Shaping a minibinder for a BolA-like protein

A tyrosine stands on a helix of the target, a BolA-like protein, offering an aromatic ring to lean on and a hydroxyl for hydrogen bonding. Around it lie charged helical residues and a neighbouring strand, all facing a 78-residue minibinder.

Target sequence: MNVGRPLANSMRKKISDALKPSVLEIVDESWQHAGHSGNPSGDASAETHFNVEIVSEMFEGLNQVKRQRKVYQLLEEEFNEKGLHALQMKTKTPEEYELSAKK

Starting binder: QLSEEEWERRKKRLRELVREGKEKGVDVLEVLQEFSAEYGYGPRFMMDILDVLDEPEDASEEEAIEIFQKRLREYESQ

A model of the two together, with the target as the first chain:
């Protein structure tokens, strides 16, 4: 049961199951787009815009295009049927994540 | 459907977002996603862009922006 945050919970489950991430951060940014075409009602509780960071070994050997396609395809139901309107992503391997954390 | 004036305005906005993204070290695909969210271009449009960019070799940042603008112009001309 997805009480309170059904879209975010659905995304977390699907991403976790498919990508087994070592880091998964999901941030609802819908309030930043209030009154825009993606959130015309301006309702901050309307989960429509998310920023995610996904760190997974399964991204090894994949460029950013392939990584992001994989995530979009994984969340096709959320985009098509559940109101997910926009998704911004940071997709990294654990090695890339460790290098960025040292800066 | 877009006037030339509005099209030039959107191109200017995209350049601003690209510049801001470079300053923050943000991947160009994130910038394109932000632009699309701002103007209401949905996830299917973004998937179409990614399908075009899905080639054996990496697209450069400049190639990705150019393809995005070309497909956007085609999308808006329909």
């Amino acid at each position: 049961m997805n009480v309170g945050r059904p879209l975010a919970n659905s995304m977390r489950k699907k991403i976790s199951d498919a990508l087994k991430p070592s880091v998964l951060e999901i941030v609802d940014e819908s309030w930043q787009h209030a009154g825009h075409s993606g959130n015309p009602s301006g309702d901050a509780s309307a989960e429509t815009h998310f920023n995610v960071e996904i760190v997974s070994e399964m991204f090894e050997g994949l460029n950013q295009v392939k990584r992001q396609r994989k995530v979009y395809q994984l969340l096709e139901e959320e985009f098509n049927e559940k109101g997910l309107h926009a998704l911004q992503m940071k997709t990294k391997t654990p090695e890339e994540y460790e290098l960025s954390a040292k800066k | 459907q877009l006037s030339e004036e509005e099209w030039e305005r959107r191109k200017k906005r995209l350049r601003e977002l690209v510049r801001e993204g470079k300053e923050k070290g943000v991947d160009v695909l994130e910038v394109l996603q932000e632009f699309s969210a701002e103007y209401g271009y949905g996830p299917r449009f973004m998937m179409d862009i990614l399908d075009v960019l899905d080639e054996p070799e990496d697209a450069s940042e400049e190639e990705a922006i150019e393809i995005f603008q070309k497909r956007l112009r085609e999308y808006e001309s329909q």

Every structure and outcome here is computed, and none is measured. Each round mutates the best design so far, called the baseline, and is compared with it.

Round 1. What would you expect if p.Glu38His were applied to the binder? Result: roughly unchanged predicted binding, so the baseline stays. Glu38, on the binder's second helix, only grazes the target's His36 and Ser37, and histidine finds no lasting partner. Elsewhere, the hydrogen bond from binder Asp58 to target Asn63 disappears at no evident cost.

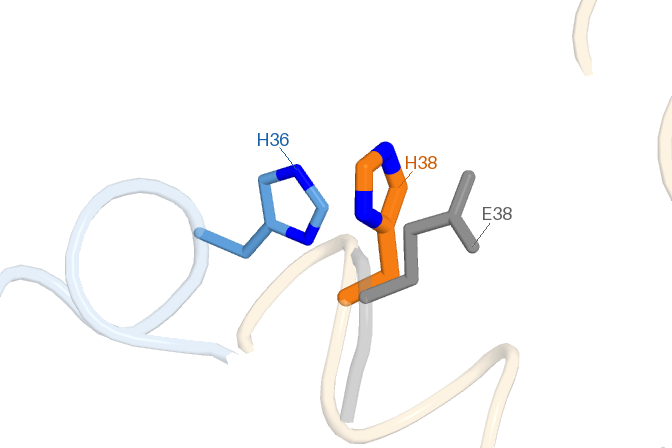
The p.Glu38His mutation near target His36, with the old side chain gray, the new one orange and target residues blue. Each close-up shows one of several predicted models, with close polar atoms joined by dashes; only those that persist from model to model count as bonds in the text.

Round 2. What is the expected affinity change for p.Glu38Arg? Result: none to speak of, and the baseline stays. Arginine also makes no steady contact, although binder Pro43 now rests against target His85. Position 38 seems too peripheral for its charge to matter.

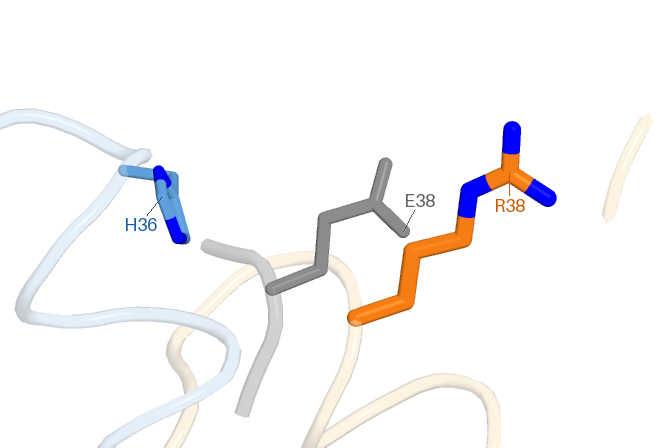
The p.Glu38Arg mutation near target His36.

Round 3. Is p.Gln33Asn + p.Gly40Tyr + p.Asp54Glu neutral for binding? Result: no, it is predicted to be detrimental and is dropped. Binder Gln33, on helix 2, hydrogen-bonds to the target's Gln68, Tyr72 and Met89 backbone. Loop residue Gly40 skims target Ser37 and His85, while Asp54, on helix 3, forms salt bridges with target Lys66 and Arg69. The variant cannot be placed reliably, and altered reach or added bulk could each be responsible.

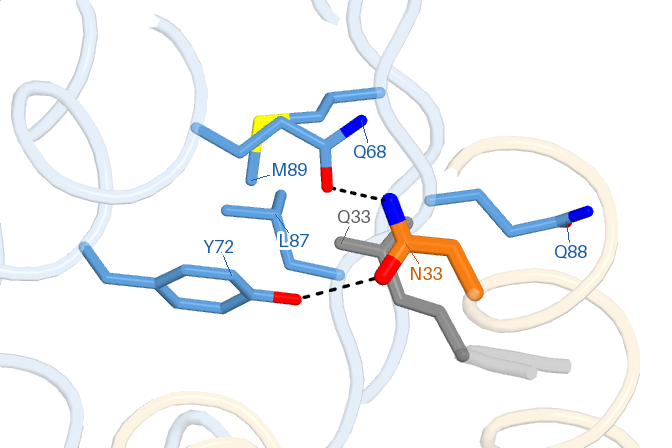
The p.Gln33Asn mutation with target Gln68, Tyr72, Leu87, Gln88 and Met89.

Round 4. What would you expect from p.Glu30Lys? Result: weaker predicted binding, so the baseline holds. Glu30, on binder helix 2, forms a salt bridge with Lys90 on the target's strand. Reversing the charge leaves no dependable binding arrangement, plausibly because attraction turns into repulsion.

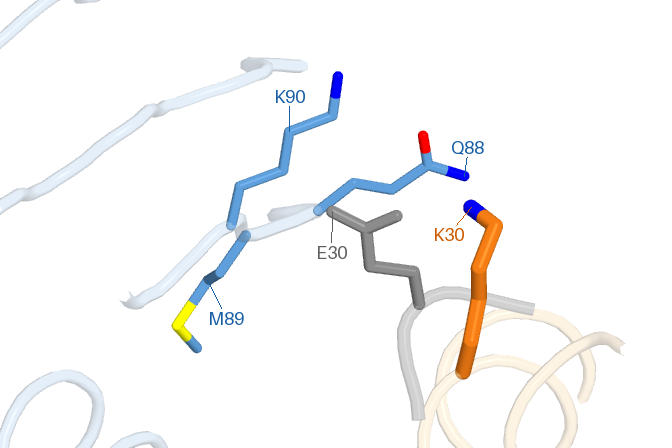
The p.Glu30Lys mutation with target Gln88, Met89 and Lys90.

Round 5. How is affinity expected to change with p.Asp58Tyr? Result: hardly at all, and Asp58 stays. This binder loop position trades its hydrogen bond to target Asn63 for a glancing touch on target Val65. As in round 1, that bond looks dispensable.

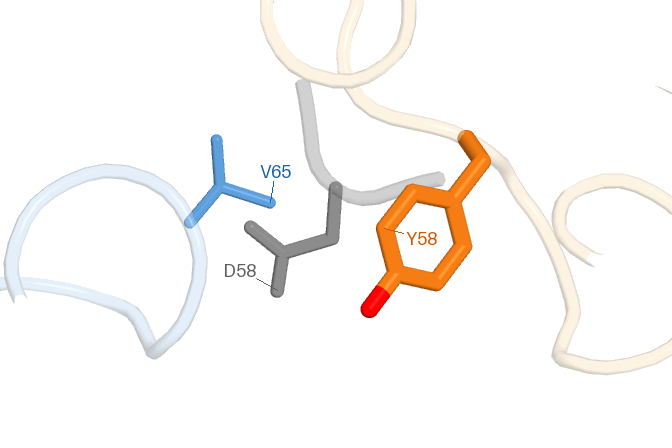
The p.Asp58Tyr mutation near target Val65, with the old binder laid onto the new pose.

Round 6. Is p.Tyr39Phe + p.Arg44Gln + p.Leu53Gln + p.Glu57Asn a neutral change? Result: no, modelled binding weakens, and the set is discarded. Binder Tyr39 and Glu57 have little or no target contact, but on helix 3, Arg44 hydrogen-bonds to target Asn80 and Leu53 lies against target Val65. With no trustworthy model of the variant complex, those helix 3 changes are only suspects.

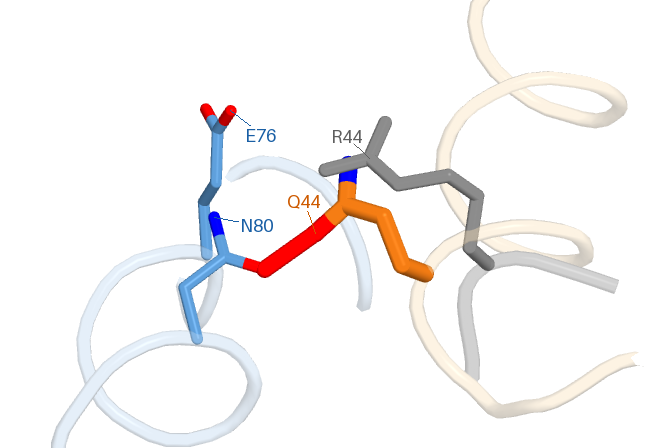
The p.Arg44Gln mutation with target Glu76 and Asn80.

Round 7. What would you expect from p.Leu53Met? Result: binding is predicted to weaken, so Leu53 stays. Both side chains are hydrophobic, yet the methionine variant has no convincing placement. Branched leucine may fit target Val65 better than a longer, more flexible chain does, though the contacts cannot confirm this.

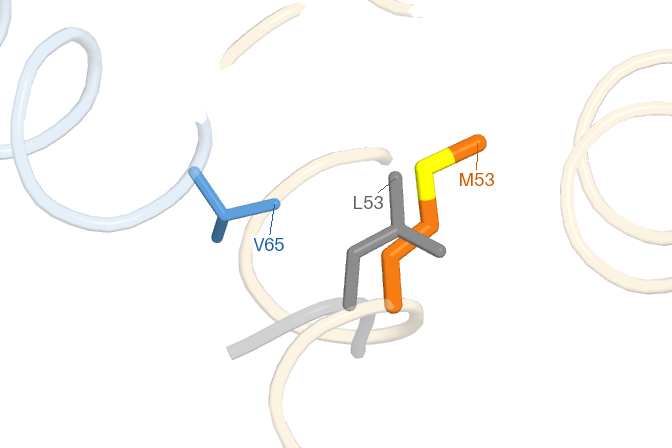
The p.Leu53Met mutation beside target Val65.

Round 8. What is the expected affinity change for p.Gln33Glu? Result: an increase, making this the new baseline. Glutamate has glutamine's reach and keeps the hydrogen bonds to the target's Tyr72 and Met89 backbone, along with packing on Gln88. In this model it loses the bond to target Gln68 and the packing on Tyr72. The contacts alone do not explain the gain, but a carboxylate may accept the remaining hydrogen bonds more strongly.

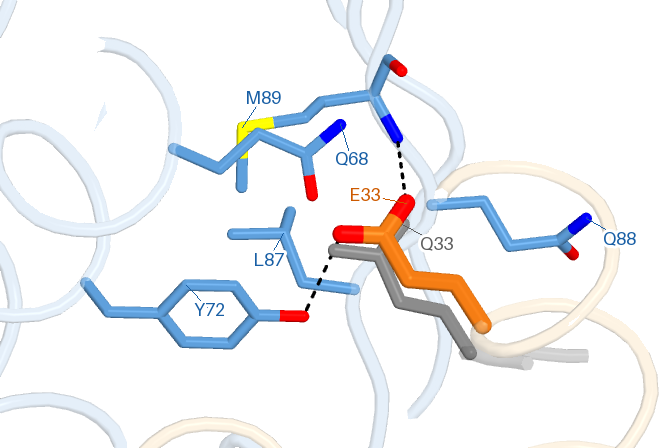
The p.Gln33Glu mutation with target Gln68, Tyr72, Leu87, Gln88 and Met89.

Round 9. Is p.Glu33Leu neutral for binding? Result: no, it is computed to be harmful, and Glu33 remains. Leucine's side chain cannot hydrogen-bond to the target's Tyr72 or Met89 backbone, and the binder's position becomes uncertain. This spot apparently needs a polar tip.

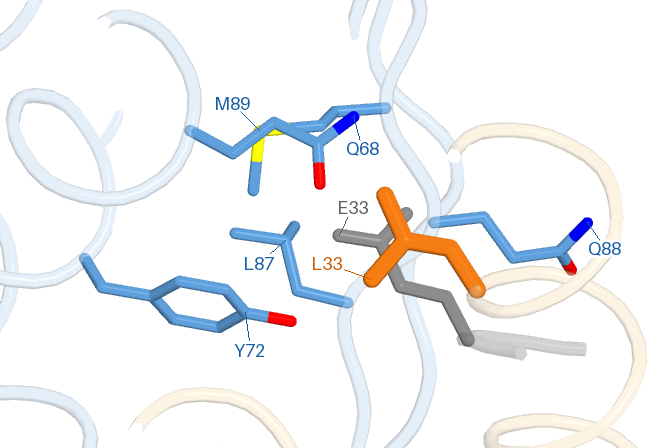
The p.Glu33Leu mutation with target Gln68, Tyr72, Leu87, Gln88 and Met89.

Round 10. What would you expect from p.Leu29Thr + p.Gly42Asp + p.Pro43Ala? Result: stronger predicted binding, and all three enter the baseline. On binder helix 2, Thr29 exchanges leucine's packing on target Gln64, Val65 and Gln68 for a hydrogen bond to Gln68. In the loop, Asp42 leans on target His85, which glycine only brushed. Ala43, on helix 3, keeps proline's contact with target Tyr72 and Phe79 and adds a backbone-to-backbone hydrogen bond with His85, plausibly through the amide hydrogen that proline lacks. Binder Gly40 also gains a backbone hydrogen bond to His85. No single mutation can claim the credit.

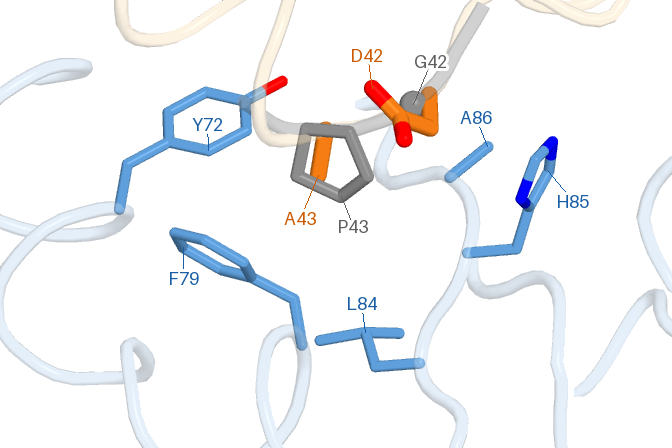
The p.Pro43Ala and p.Gly42Asp mutations with target Tyr72, Phe79, Leu84, His85 and Ala86.

Round 11. What affinity change is expected for p.Met47Leu? Result: an increase, so Leu47 is carried forward. On binder helix 3, methionine packs against target Tyr72, whereas leucine also reaches Gln73. Binder Glu33 regains its packing on Tyr72 too. The branched side chain probably fills this space more snugly.

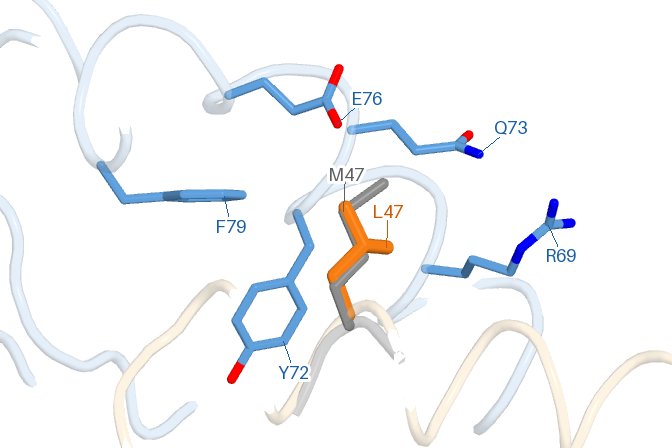
The p.Met47Leu mutation with target Arg69, Tyr72, Gln73, Glu76 and Phe79.

Round 12. Is p.Ala37Val a neutral change? Result: no, it is predicted to be beneficial and joins the baseline. Alanine, on binder helix 2, scarcely reaches the target's His33 and Gln88. Valine settles against Gln88, suggesting that its extra carbons fill a small gap. Binder Asp58 also recovers its bond to target Asn63.

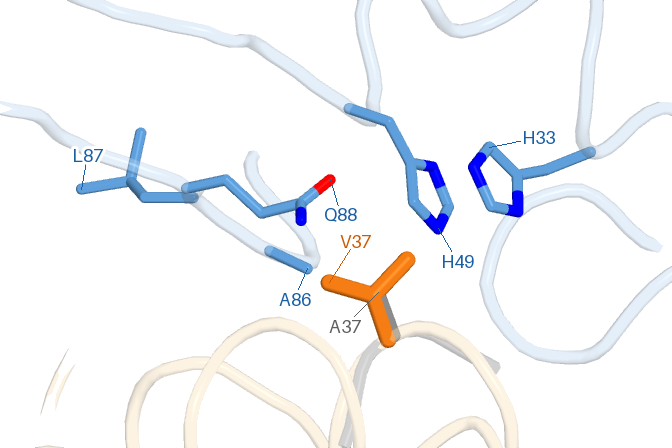
The p.Ala37Val mutation with target His33, His49, Ala86, Leu87 and Gln88.

Round 13. What would you expect from p.Val37Pro? Result: much weaker predicted binding, so Val37 stays. No credible complex emerges to replace the one with valine against target Gln88. Proline cannot donate a backbone hydrogen bond and probably distorts the binder helix that also carries Glu30 and Glu33.

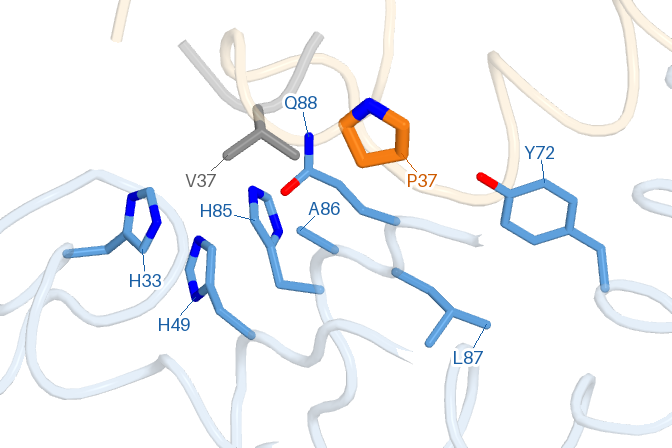
The p.Val37Pro mutation with target His33, His49, Tyr72 and His85 through Gln88.

Round 14. What is the expected affinity change for p.Gly40Ser + p.Asp42Glu + p.Leu50Gln + p.Asp54Pro? Result: a large decrease, and the baseline stands. Binder Gly40 and Asp42 engage target His85, Leu50 nestles among target Val65, Gln68, Arg69 and Tyr72, and Asp54 pairs with target Lys66 and Arg69. The variant has no reliable placement. Making Leu50 polar and replacing a helical acid with proline both look costly, but their effects cannot be separated from the loop changes.

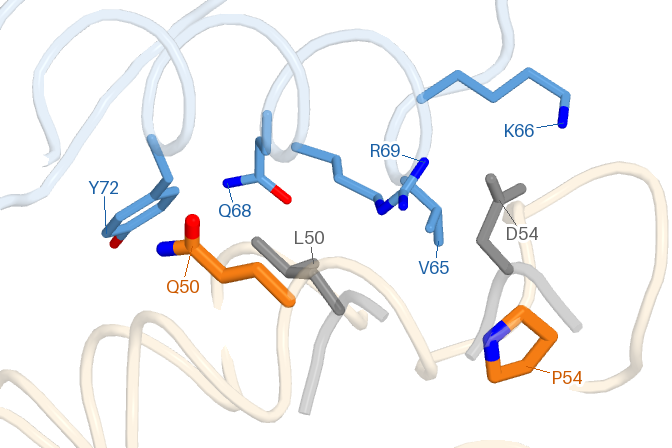
The p.Leu50Gln and p.Asp54Pro mutations with target Val65, Lys66, Gln68, Arg69 and Tyr72, with the variant laid onto the earlier design's pose.

Round 15. Is p.Asp27Thr + p.Glu33Asn + p.Leu47Val neutral? Result: no, predicted binding falls sharply, and none is kept. Binder Thr27 touches target Gln64 as aspartate did. Asn33 bonds to the target's Leu87 and Met89 backbone but loses Gln68, Tyr72 and Gln88. Val47 retains target Tyr72 but gives up the Gln73 and Phe79 contacts that leucine has by now. The salt bridges from binder Glu30 to target Lys90 and binder Arg44 to target Glu76 also vanish. The shorter side chains may underfill the interface, though neither is tested alone.

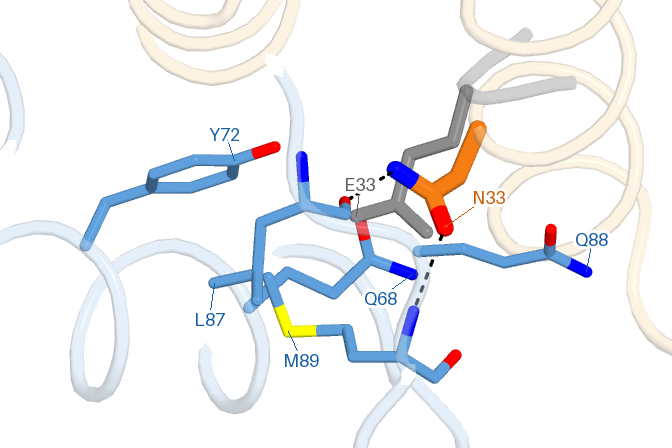
The p.Glu33Asn mutation with target Gln68, Tyr72, Leu87, Gln88 and Met89.

Round 16. What would you expect from p.Asp27Asn + p.Glu33Phe + p.Val37Thr + p.Arg44Ser? Result: far weaker modelled binding, leaving the baseline unchanged. Binder Asp27 and Val37 rest on target Gln64 and Gln88, respectively, and Arg44 engages target Glu76, Phe79 and Asn80. The variant's position is unresolved. Phenylalanine removes Glu33's hydrogen-bonding tip, as leucine did in round 9, but the other mutations may contribute.

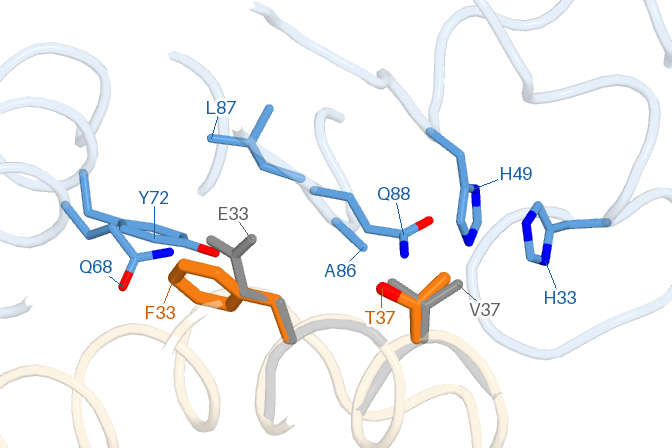
The p.Glu33Phe and p.Val37Thr mutations with target His33, His49, Gln68, Tyr72 and Ala86 through Gln88, with the variant laid onto the earlier design's pose.

Round 17. How is affinity expected to change with p.Asp42Tyr? Result: a steep decrease, so Asp42 remains. Aspartate tucks against target His85, while the tyrosine variant yields no dependable complex. A large ring may crowd this binder loop or disturb its shape.

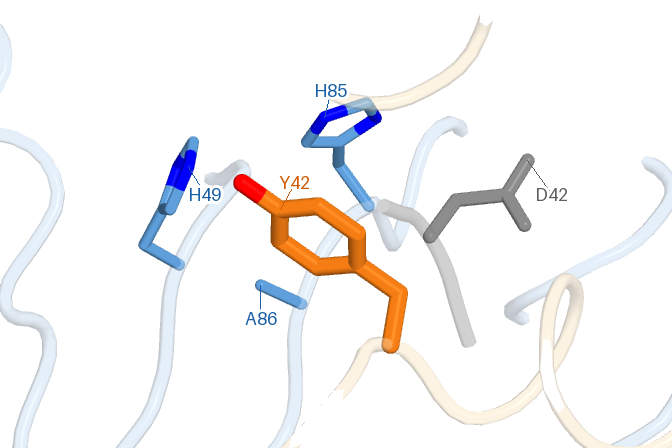
The p.Asp42Tyr mutation with target His49, His85 and Ala86.

Round 18. Is p.Arg44Ala + p.Met46Tyr + p.Asp54Thr + p.Asp58Gly neutral for binding? Result: no, it is predicted to be severely detrimental and is set aside. The binder gives up the charges that pair with target Glu76, Lys66 and Arg69, enlarges a side chain touching target Tyr72, and loses its partner for target Asn63. The complex cannot be modelled with confidence. Earlier rounds make Asp58 the least likely cause, but blame among the rest is unclear.

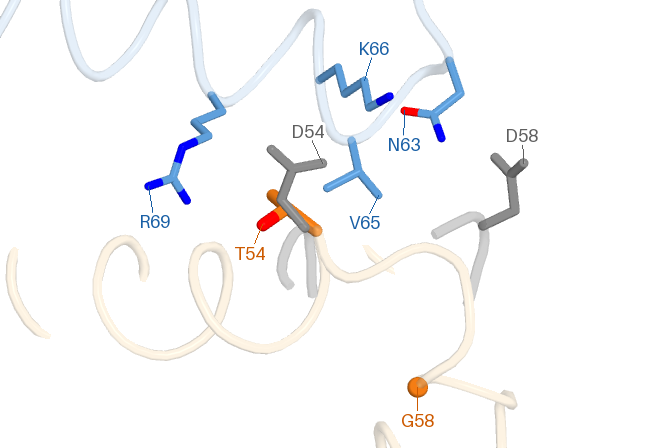
The p.Asp54Thr and p.Asp58Gly mutations with target Asn63, Val65, Lys66 and Arg69.

Round 19. What would you expect from p.Val26Glu + p.Asp27His + p.Pro56Gln + p.Ala64Met? Result: stronger predicted binding, and the set becomes the baseline. Binder loop position 26, previously without a steady contact, now forms a salt bridge with target Lys90, while Glu30 loses its own. His27 keeps aspartate's contact with target Gln64, and Thr29 adds a backbone hydrogen bond to target Gln68. Binder Gln56, like the proline before it, has no lasting partner, and Met64, on helix 4, just grazes target Val65. Binder Asp54 slips off Val65, and Asp58 releases target Asn63. The new charge pairing may help, but it is not tested alone.

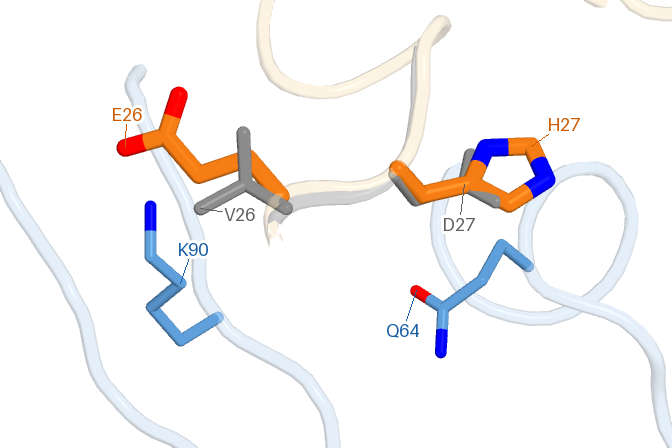
The p.Asp27His and p.Val26Glu mutations with target Gln64 and Lys90.

The best design combines the mutations of rounds 8, 10, 11, 12 and 19. Its interface is modelled with confidence, and it is predicted to bind far better than the starting design.

Final binder: QLSEEEWERRKKRLRELVREGKEKGEHVTEVLEEFSVEYGYDARFMLDILDVLDEQEDASEEEMIEIFQKRLREYESQ

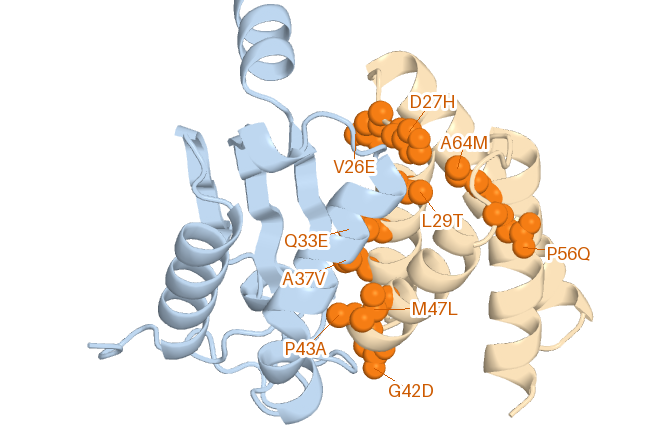
The whole final complex, with the target pale blue, the binder pale orange and side chains that differ from the start as orange spheres.

What does this target want from a binder? The predictions favor nonpolar packing along the target helix bearing Val65 and Tyr72, supplied by binder Ala43, Met46, Leu47, Leu50 and Leu53, with leucine preferred over methionine at 47 and 53. They favor glutamate at binder position 33, linking the target's Gln68, Tyr72 and Met89 backbone, and valine at 37 against target Gln88. The preferred design also has Thr29 bonded to target Gln68 and a compact turn, through binder Gly40, Asp42 and Ala43, against target His85.

Around this core, the models favor complementary charges: binder acids at 26 and 30 near target Lys90, Asp51 and Asp54 facing the target's Lys66 and Arg69 patch, and Arg44 opposite target Glu76. Binder positions 38 and 58 tolerate the substitutions tried alone. The predictions argue against lysine at 30, a nonpolar side chain at 33, proline at 37 and a bulky ring at 42, and, less directly, against shortening the side chains at 33 and 47.